The starting design was a nanobody that lay against a largely helical face of nitrogen regulatory protein P-II from Nitrospirota. All structures here were computed rather than measured, and each change in binding reflects how a structure prediction model rated that variant's interface.

Target: MKMLLVIFRQSLDEDIGELLQELNLKAFTEAPKVLGIGEAGRAADTLQQPGFNSLILSALEDEQARDVIERLTVFRDALSRKQHGAKIPLRVFVLPCEQVI

Starting nanobody: EVQLLESGGGEVQPGGSLRLSCAASGFIQLYGLASWYRQAPGKQREWVSYILAPSLIDYAESVKGRFTISRDNAKNTLYLQMSSLRAEDTAVYYCAKARRLKRGLYSEDGYDVWGQGTLVTVKP

Folding the sequences together gives this model.
Amino acid sequence: MKMLLVIFRQSLDEDIGELLQELNLKAFTEAPKVLGIGEAGRAADTLQQPGFNSLILSALEDEQARDVIERLTVFRDALSRKQHGAKIPLRVFVLPCEQVI
Amino acid sequence: EVQLLESGGGEVQPGGSLRLSCAASGFIQLYGLASWYRQAPGKQREWVSYILAPSLIDYAESVKGRFTISRDNAKNTLYLQMSSLRAEDTAVYYCAKARRLKRGLYSEDGYDVWGQGTLVTVKP
């Protein structure tokens, strides 16, 4: 079992939300509009602007976590290419986990 | 079996507008990669537009600025708003859905569900 942690800029809320529905991800916790500072696809951070991130947590079986990660990777790569190689403000972390209740 | 059903085709004068709809059955969800294709008489089917996500939409150069793809997720329906229509836009228009995860968003081979098409005729 894996804990999937998805962190992204608020500007991606609709894209990520639609993607999760495409994958039929039915159980997750979302923390919208959390304050964060991250790299918004810029190569240099000398004028970094604060912004809101969204956070999604979902405990998934290994196969489902792999499918979600692959789909998020396809999305990130396609968007980066459309934006001429820009860094996309989307980060995905995977933690081993055990659900005890 | 799942189906895609196109509608909204018809005859139109040059410079006119049409809105095509593609309704998916309850077993097909239009979230993710969906496209419009078209086939003129005697020609190969060609890609018109896709939507992968709200911020990931693209168009063939020949229709860019004149056609707009959109999706209503609540109605499970894909749209193609066509304006400034020309004689060369005359074709059967097809809705297509890619249900599997893949790379290469322009590949016709990646679409595994197709509608029967709706005819658009732009009069000379």

Residues are numbered sequentially along each chain. In the binder's CDR1 loop, Tyr31 rested on target Glu18, Gln21 and Glu22. CDR2 stretched from the target's acidic Glu14 and Asp15 to its hydrophobic Phe75, Ala78 and Leu79. In CDR3, Leu101 met target Arg71 and Val74, and Arg103 formed a salt bridge with target Asp77. The binder's own framework Arg71 and Asn73 engaged target Glu18.

Each round altered the best binder so far, called the parent sequence.

## Round 1

Leu56→Val shortened a CDR2 side chain that lay against target Phe75, Ala78, Leu79 and Lys82. The substitution was predicted to strengthen binding and entered the parent sequence. Valine kept the hydrophobic partners but no longer reached Lys82, suggesting that a compact side chain fitted this patch better.

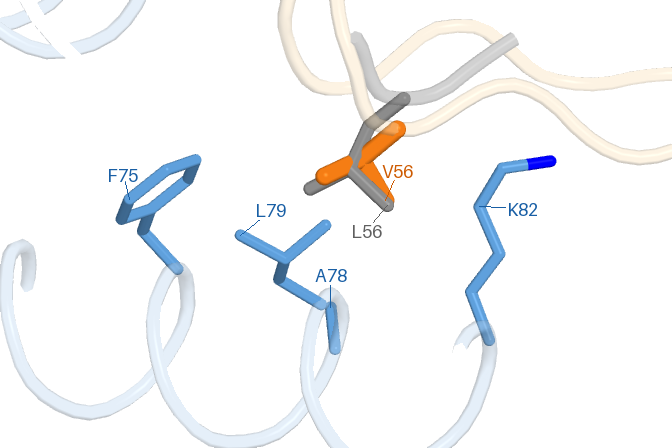
Leu56→Val beside target Phe75, Ala78, Leu79 and Lys82, with the old side chain gray, the new one orange and target residues blue. Here and below, any dashes link polar atoms that lie close in one sampled model; the text goes by what most predictions agree on, which may be fewer bonds.

## Round 2

Leu52→Met, Val56→Lys, Lys102→His and Arg103→Met came together. Leu52 had leaned on target Arg71 and made a backbone hydrogen bond to it, while Val56 covered the hydrophobic patch. Lys102 grazed target Glu70 and Val74, and Arg103 by now lacked a steady partner.

The calculation strongly disfavored the set, which was dropped. No reliable pose emerged. Placing lysine's charge on a hydrophobic surface was one plausible cost.

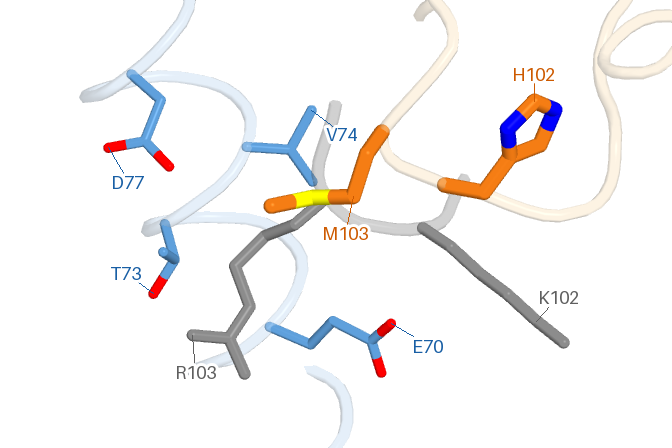
Arg103→Met and Lys102→His, overlaid on the parent pose near target Glu70, Val74 and Asp77.

## Round 3

Gln29→Asn shortened a CDR1 residue with no consistent target contact. It was predicted to be tolerated, without gain, and was not kept. Asparagine only brushed target Gln21 and Glu22, as might be expected at the interface's edge.

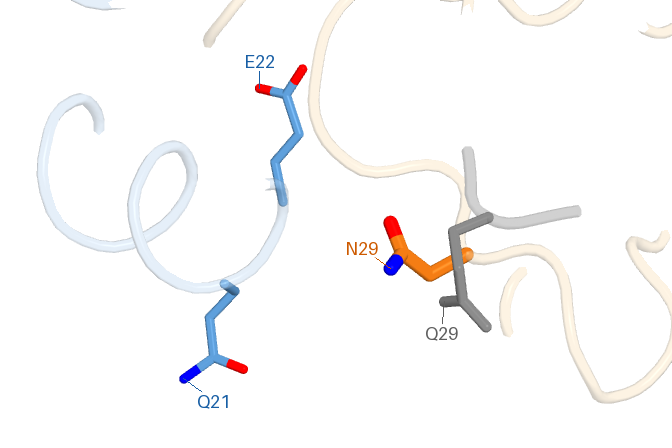
Gln29→Asn near target Gln21 and Glu22.

## Round 4

Leu52→Tyr put an aromatic ring where leucine had met target Arg71. Binding was predicted to weaken sharply, so the parent sequence stood. The model could not place the variant confidently; perhaps the surrounding loop did not accommodate the ring.

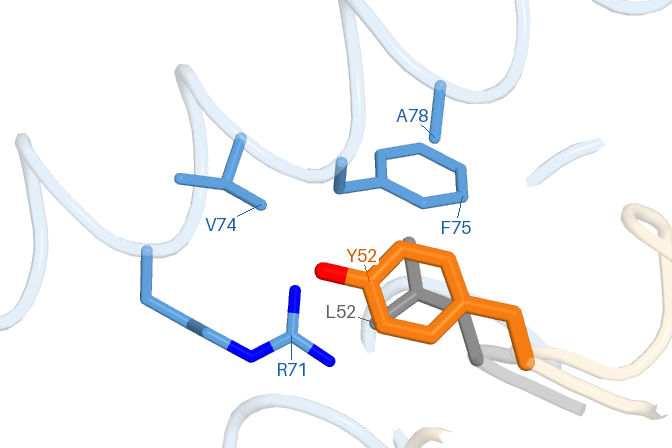
Leu52→Tyr with target Arg71, Val74, Phe75 and Ala78.

## Round 5

This round combined Tyr31→Lys, Leu52→Phe, Leu101→Asp and Arg103→Gln. Tyr31 had hydrogen-bonded to target Gln21, both leucines touched target Arg71, and Arg103 had no stable contact.

The combination was predicted to be severely damaging and was discarded. Without a dependable pose the cause remained uncertain, though aspartate would poorly replace Leu101 against the target's nonpolar Val74.

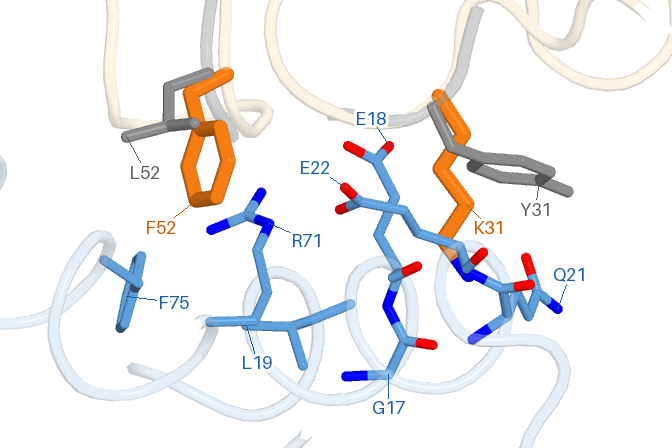
Leu52→Phe and Tyr31→Lys, overlaid on the parent pose near target Glu18, Gln21, Glu22 and Arg71.

## Round 6

Tyr31→Leu, Leu52→Tyr and Leu101→Gln revisited the contacts around target Gln21 and Arg71, while Tyr106→Leu replaced a CDR3 residue that skimmed target Ala78 and Arg81. Together they were predicted to impair binding and were not retained.

Leu31 preserved the packing but lost the hydrogen bond to Gln21. Tyr52 lay on target Val74 and Ala78 instead of Arg71, Gln101 made only glancing contact, and Leu106 had no steady partner. Any of these losses could have contributed.

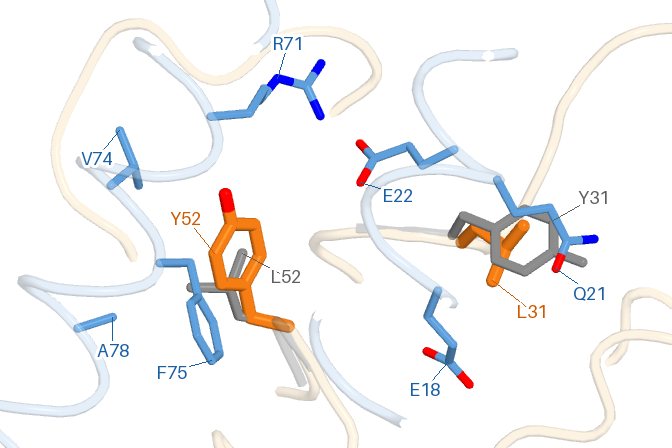
Tyr31→Leu and Leu52→Tyr with target Gln21, Arg71, Val74 and Ala78.

## Round 7

Leu52→Ile, Pro54→Lys, Ser55→Phe and Tyr106→Ile mainly altered CDR2. Leu52 had contacted target Arg71, Pro54 sat against target Glu14, Asp15 and Glu18, Ser55 hydrogen-bonded to Asp15, and Tyr106 was peripheral.

Predicted binding diminished greatly, and the variant was set aside. It had no convincing pose, possibly because the loop lost proline's rigidity and serine's hydroxyl.

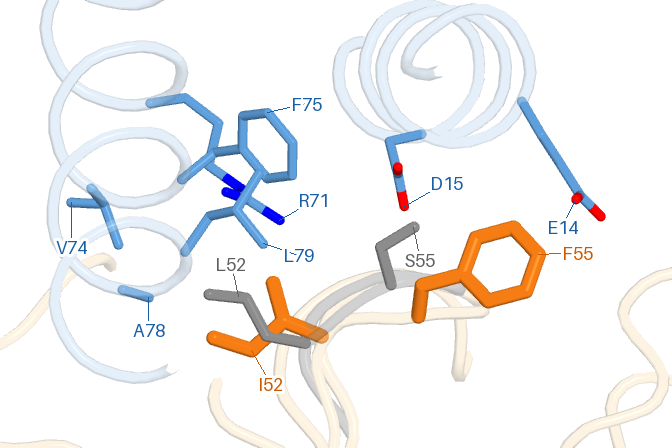
Ser55→Phe and Leu52→Ile, overlaid on the parent pose near target Asp15, Arg71 and Phe75.

## Round 8

Gln29→Asn, Leu52→Tyr, Ala53→Ser and Lys102→Thr were introduced together. Gln29 had no regular partner, Leu52 met target Arg71, Ala53 rested on target Asp15 and Phe75, and Lys102 grazed target Glu70 and Val74. The set was predicted to boost binding greatly and became the parent sequence.

Tyr52 now nestled against target Leu19, Val74 and Phe75 and hydrogen-bonded to the backbone of target Arg71. Ser53 kept alanine's contacts and added a hydrogen bond to Asp15. Asn29 brushed target Glu22 and Asn24, while Thr102 had no steady contact. Elsewhere, binder Lys97 gained a salt bridge with target Glu22, and binder Arg99 a backbone hydrogen bond to target Arg71.

Alone, Tyr52 had been strongly disfavored and Asn29 neutral, so context apparently mattered. Ser53 may have helped seat the neighboring ring, but no variant isolated its effect.

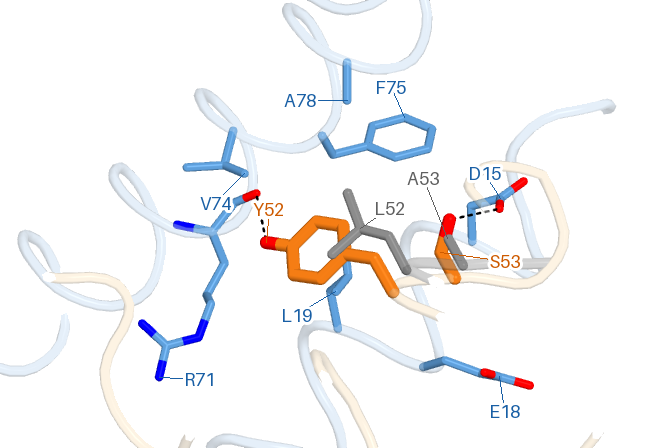
Leu52→Tyr and Ala53→Ser with target Asp15, Leu19, Arg71, Val74 and Phe75.

## Round 9

Ser53→Tyr enlarged the residue touching target Asp15 and Phe75. This was predicted to impair binding severely, and serine stayed. The variant could not be docked reliably, suggesting that a space suited to alanine or serine was too tight for a ring.

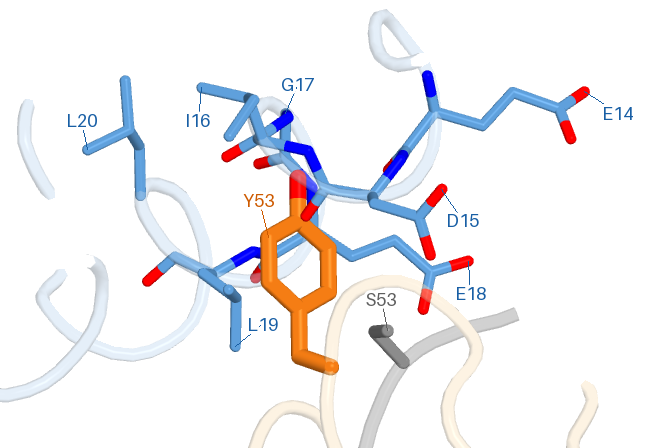
Ser53→Tyr, overlaid on the parent pose near target Asp15, Glu18 and Leu19.

## Round 10

Asn29→Tyr, Pro54→Lys, Ser55→Val and Lys97→Glu spanned all three loops. Asn29 had lightly touched target Glu22 and Asn24, Pro54 and Ser55 engaged target Asp15, and Lys97 paired with Glu22.

The set was heavily disfavored by the calculation and went no further. No trustworthy pose resulted. Glu97 may have repelled Glu22, and valine lacked Ser55's hydrogen-bonding hydroxyl.

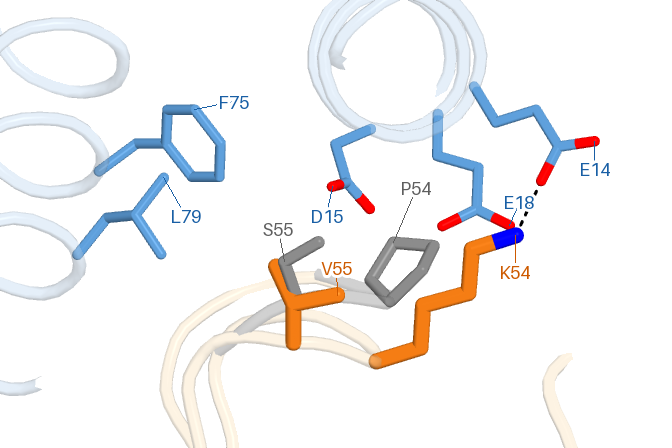
Ser55→Val and Pro54→Lys with target Glu14, Asp15 and Glu18.

## Round 11

Arg100→Lys exchanged a CDR3 residue that just reached target Arg71. Predicted binding was essentially unchanged, and arginine remained. Lysine carried the same charge and made the same faint contact, which probably explained the similarity.

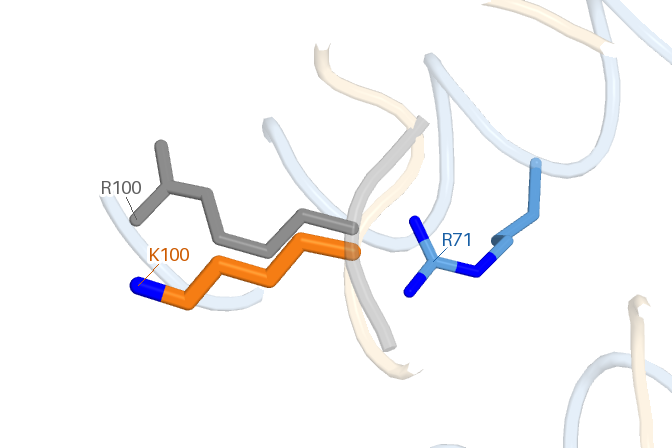
Arg100→Lys beside target Arg71.

## Round 12

Leu105→Phe enlarged a CDR3 side chain resting on target Val74. The calculation showed no clear preference, leaving the parent sequence in place. Phenylalanine also reached target Ala78, but the extra contact brought no evident benefit.

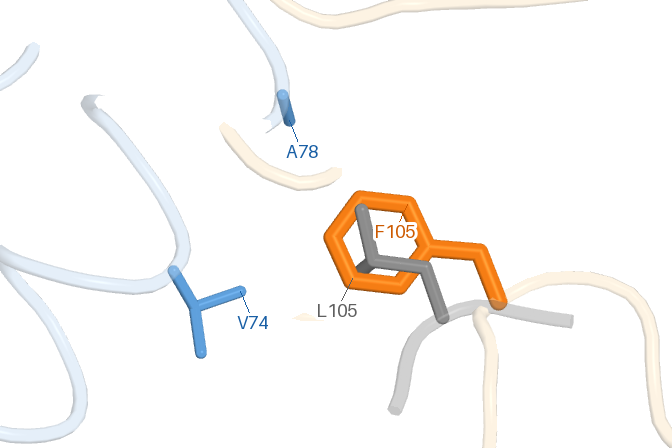
Leu105→Phe with target Val74 and Ala78.

## Round 13

Leu101→Val trimmed the residue lying on target Arg71 and Val74. It was predicted to be tolerated, with little change, and was not adopted. Valine traded Arg71 for target Glu70 while keeping Val74, so either aliphatic side chain seemed adequate.

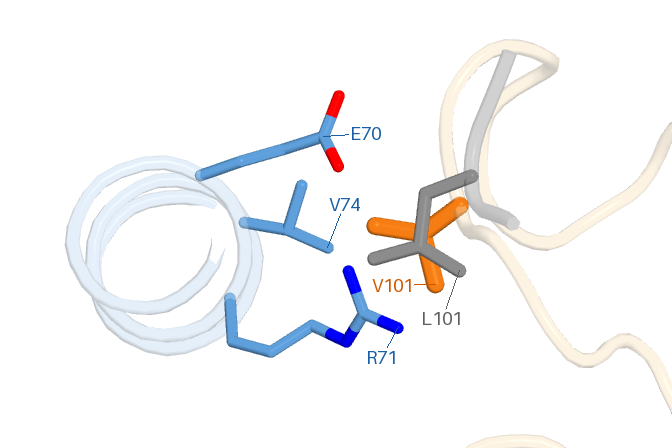
Leu101→Val with target Glu70, Arg71 and Val74.

## Round 14

Tyr31→His changed the ring covering target Glu18, Gln21 and Glu22. Binding was predicted to stay about the same, and tyrosine was retained. Histidine kept the packing and hydrogen-bonded to Glu18 and Gln21, while binder Gly32 gained a backbone hydrogen bond to Glu18. These bonds may merely have replaced bonds to water.

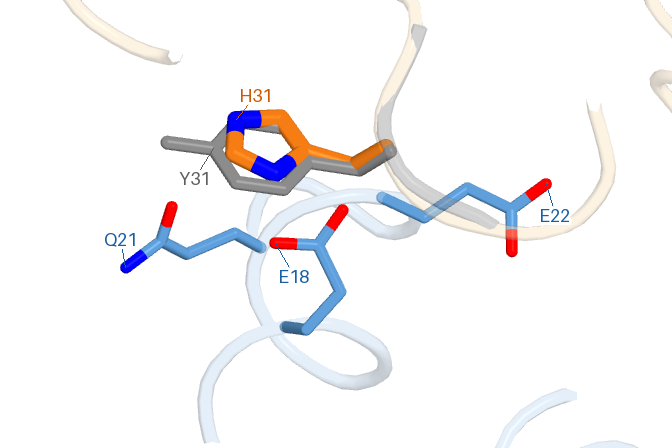
Tyr31→His with target Glu18, Gln21 and Glu22.

## Round 15

Tyr52→Asp replaced the ring that contacted target Leu19, Val74, Phe75 and the Arg71 backbone. Predicted to weaken binding drastically, it was rejected. The model found no secure pose, probably because a short, charged side chain could not fill this hydrophobic site.

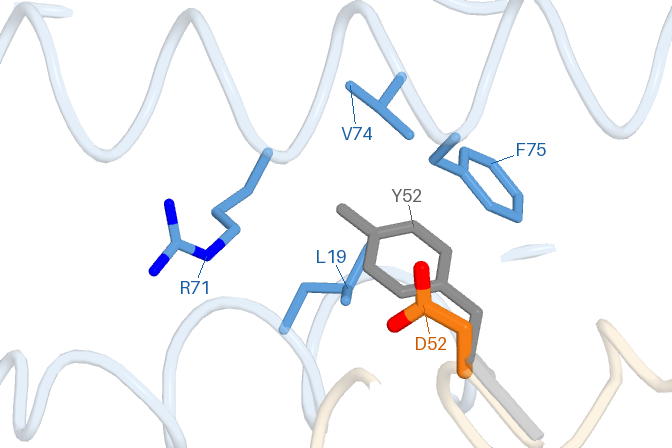
Tyr52→Asp, overlaid on the parent pose near target Leu19, Arg71, Val74 and Phe75.

## Round 16

Tyr52→Phe, Ser53→Lys, Pro54→Tyr and Val56→Tyr rewrote the CDR2 surface that covered target Asp15 and the hydrophobic patch around Phe75. The result was predicted to be highly damaging and was not carried forward. Its placement was uncertain. Crowding at binder positions 53, 54 and 56, or the loss of hydroxyls at 52 and 53, could have been responsible.

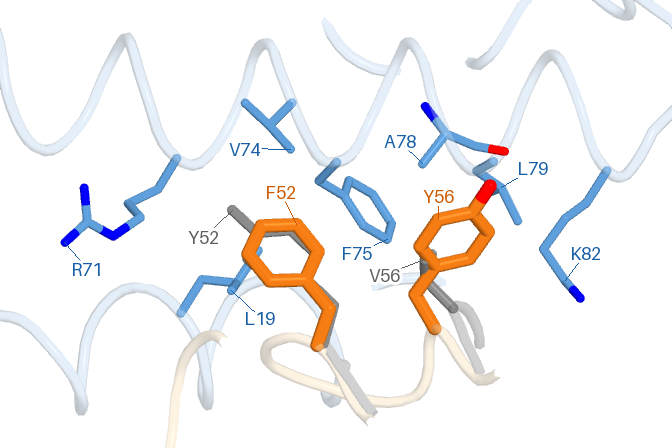
Val56→Tyr and Tyr52→Phe, overlaid on the parent pose near target Leu19, Phe75, Ala78 and Leu79.

## Round 17

Gly32→Tyr added a CDR1 side chain where glycine had scarcely met target Leu19 and Glu22. It was predicted to diminish binding greatly, so glycine stayed. Tyr32 pressed on target Leu19 and Arg71, and binder Ser53 also reached Leu19, but binder Arg99 lost its backbone hydrogen bond to that arginine. The ring may have disturbed the fit of CDR3.

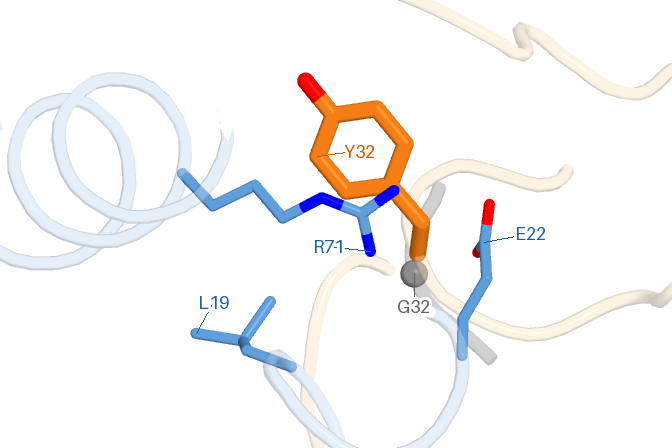
Gly32→Tyr with target Leu19, Glu22 and Arg71.

## What the predictions favored

The best design came from round 8 and carried Gln29→Asn, Leu52→Tyr, Ala53→Ser, Leu56→Val and Lys102→Thr. These were predicted to improve binding greatly over the start, with a confidently modelled interface.

Final nanobody: EVQLLESGGGEVQPGGSLRLSCAASGFINLYGLASWYRQAPGKQREWVSYIYSPSVIDYAESVKGRFTISRDNAKNTLYLQMSSLRAEDTAVYYCAKARRLTRGLYSEDGYDVWGQGTLVTVKP

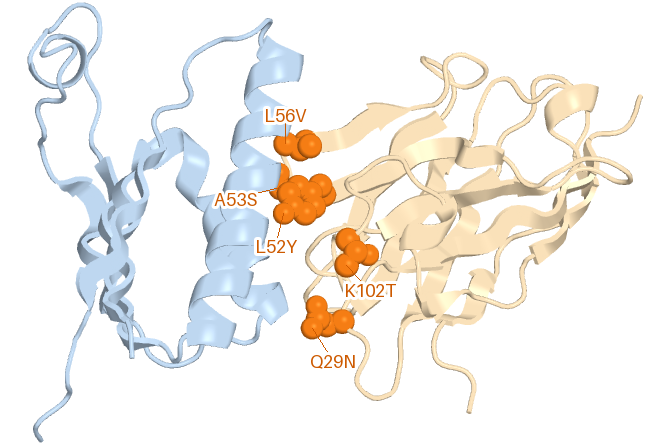
The final complex, with the target pale blue, the binder pale orange and side chains that differ from the start as orange spheres.

The predictions favored a binder whose CDR2 matched both the hydrophobic and acidic parts of this face. Against target Leu19, Val74 and Phe75, that meant Tyr52, though only alongside its round 8 companions, with compact Val56 nearby. Around target Asp15, it meant small hydrogen-bonding serines at 53 and 55, flanking Pro54. Binder Arg71 and Lys97 supplied positive partners for target Glu18 and Glu22, although neither was tested alone. Binder position 31 accepted tyrosine or histidine, and 101 and 105 each accepted another hydrophobic residue.

The clearest things to avoid were a bulky ring at binder position 32 or 53 and aspartate at 52. Replacing Pro54 or Ser55, or putting lysine at 56 or acidic residues at 97 or 101, also looked risky, but those substitutions were only tried in combinations.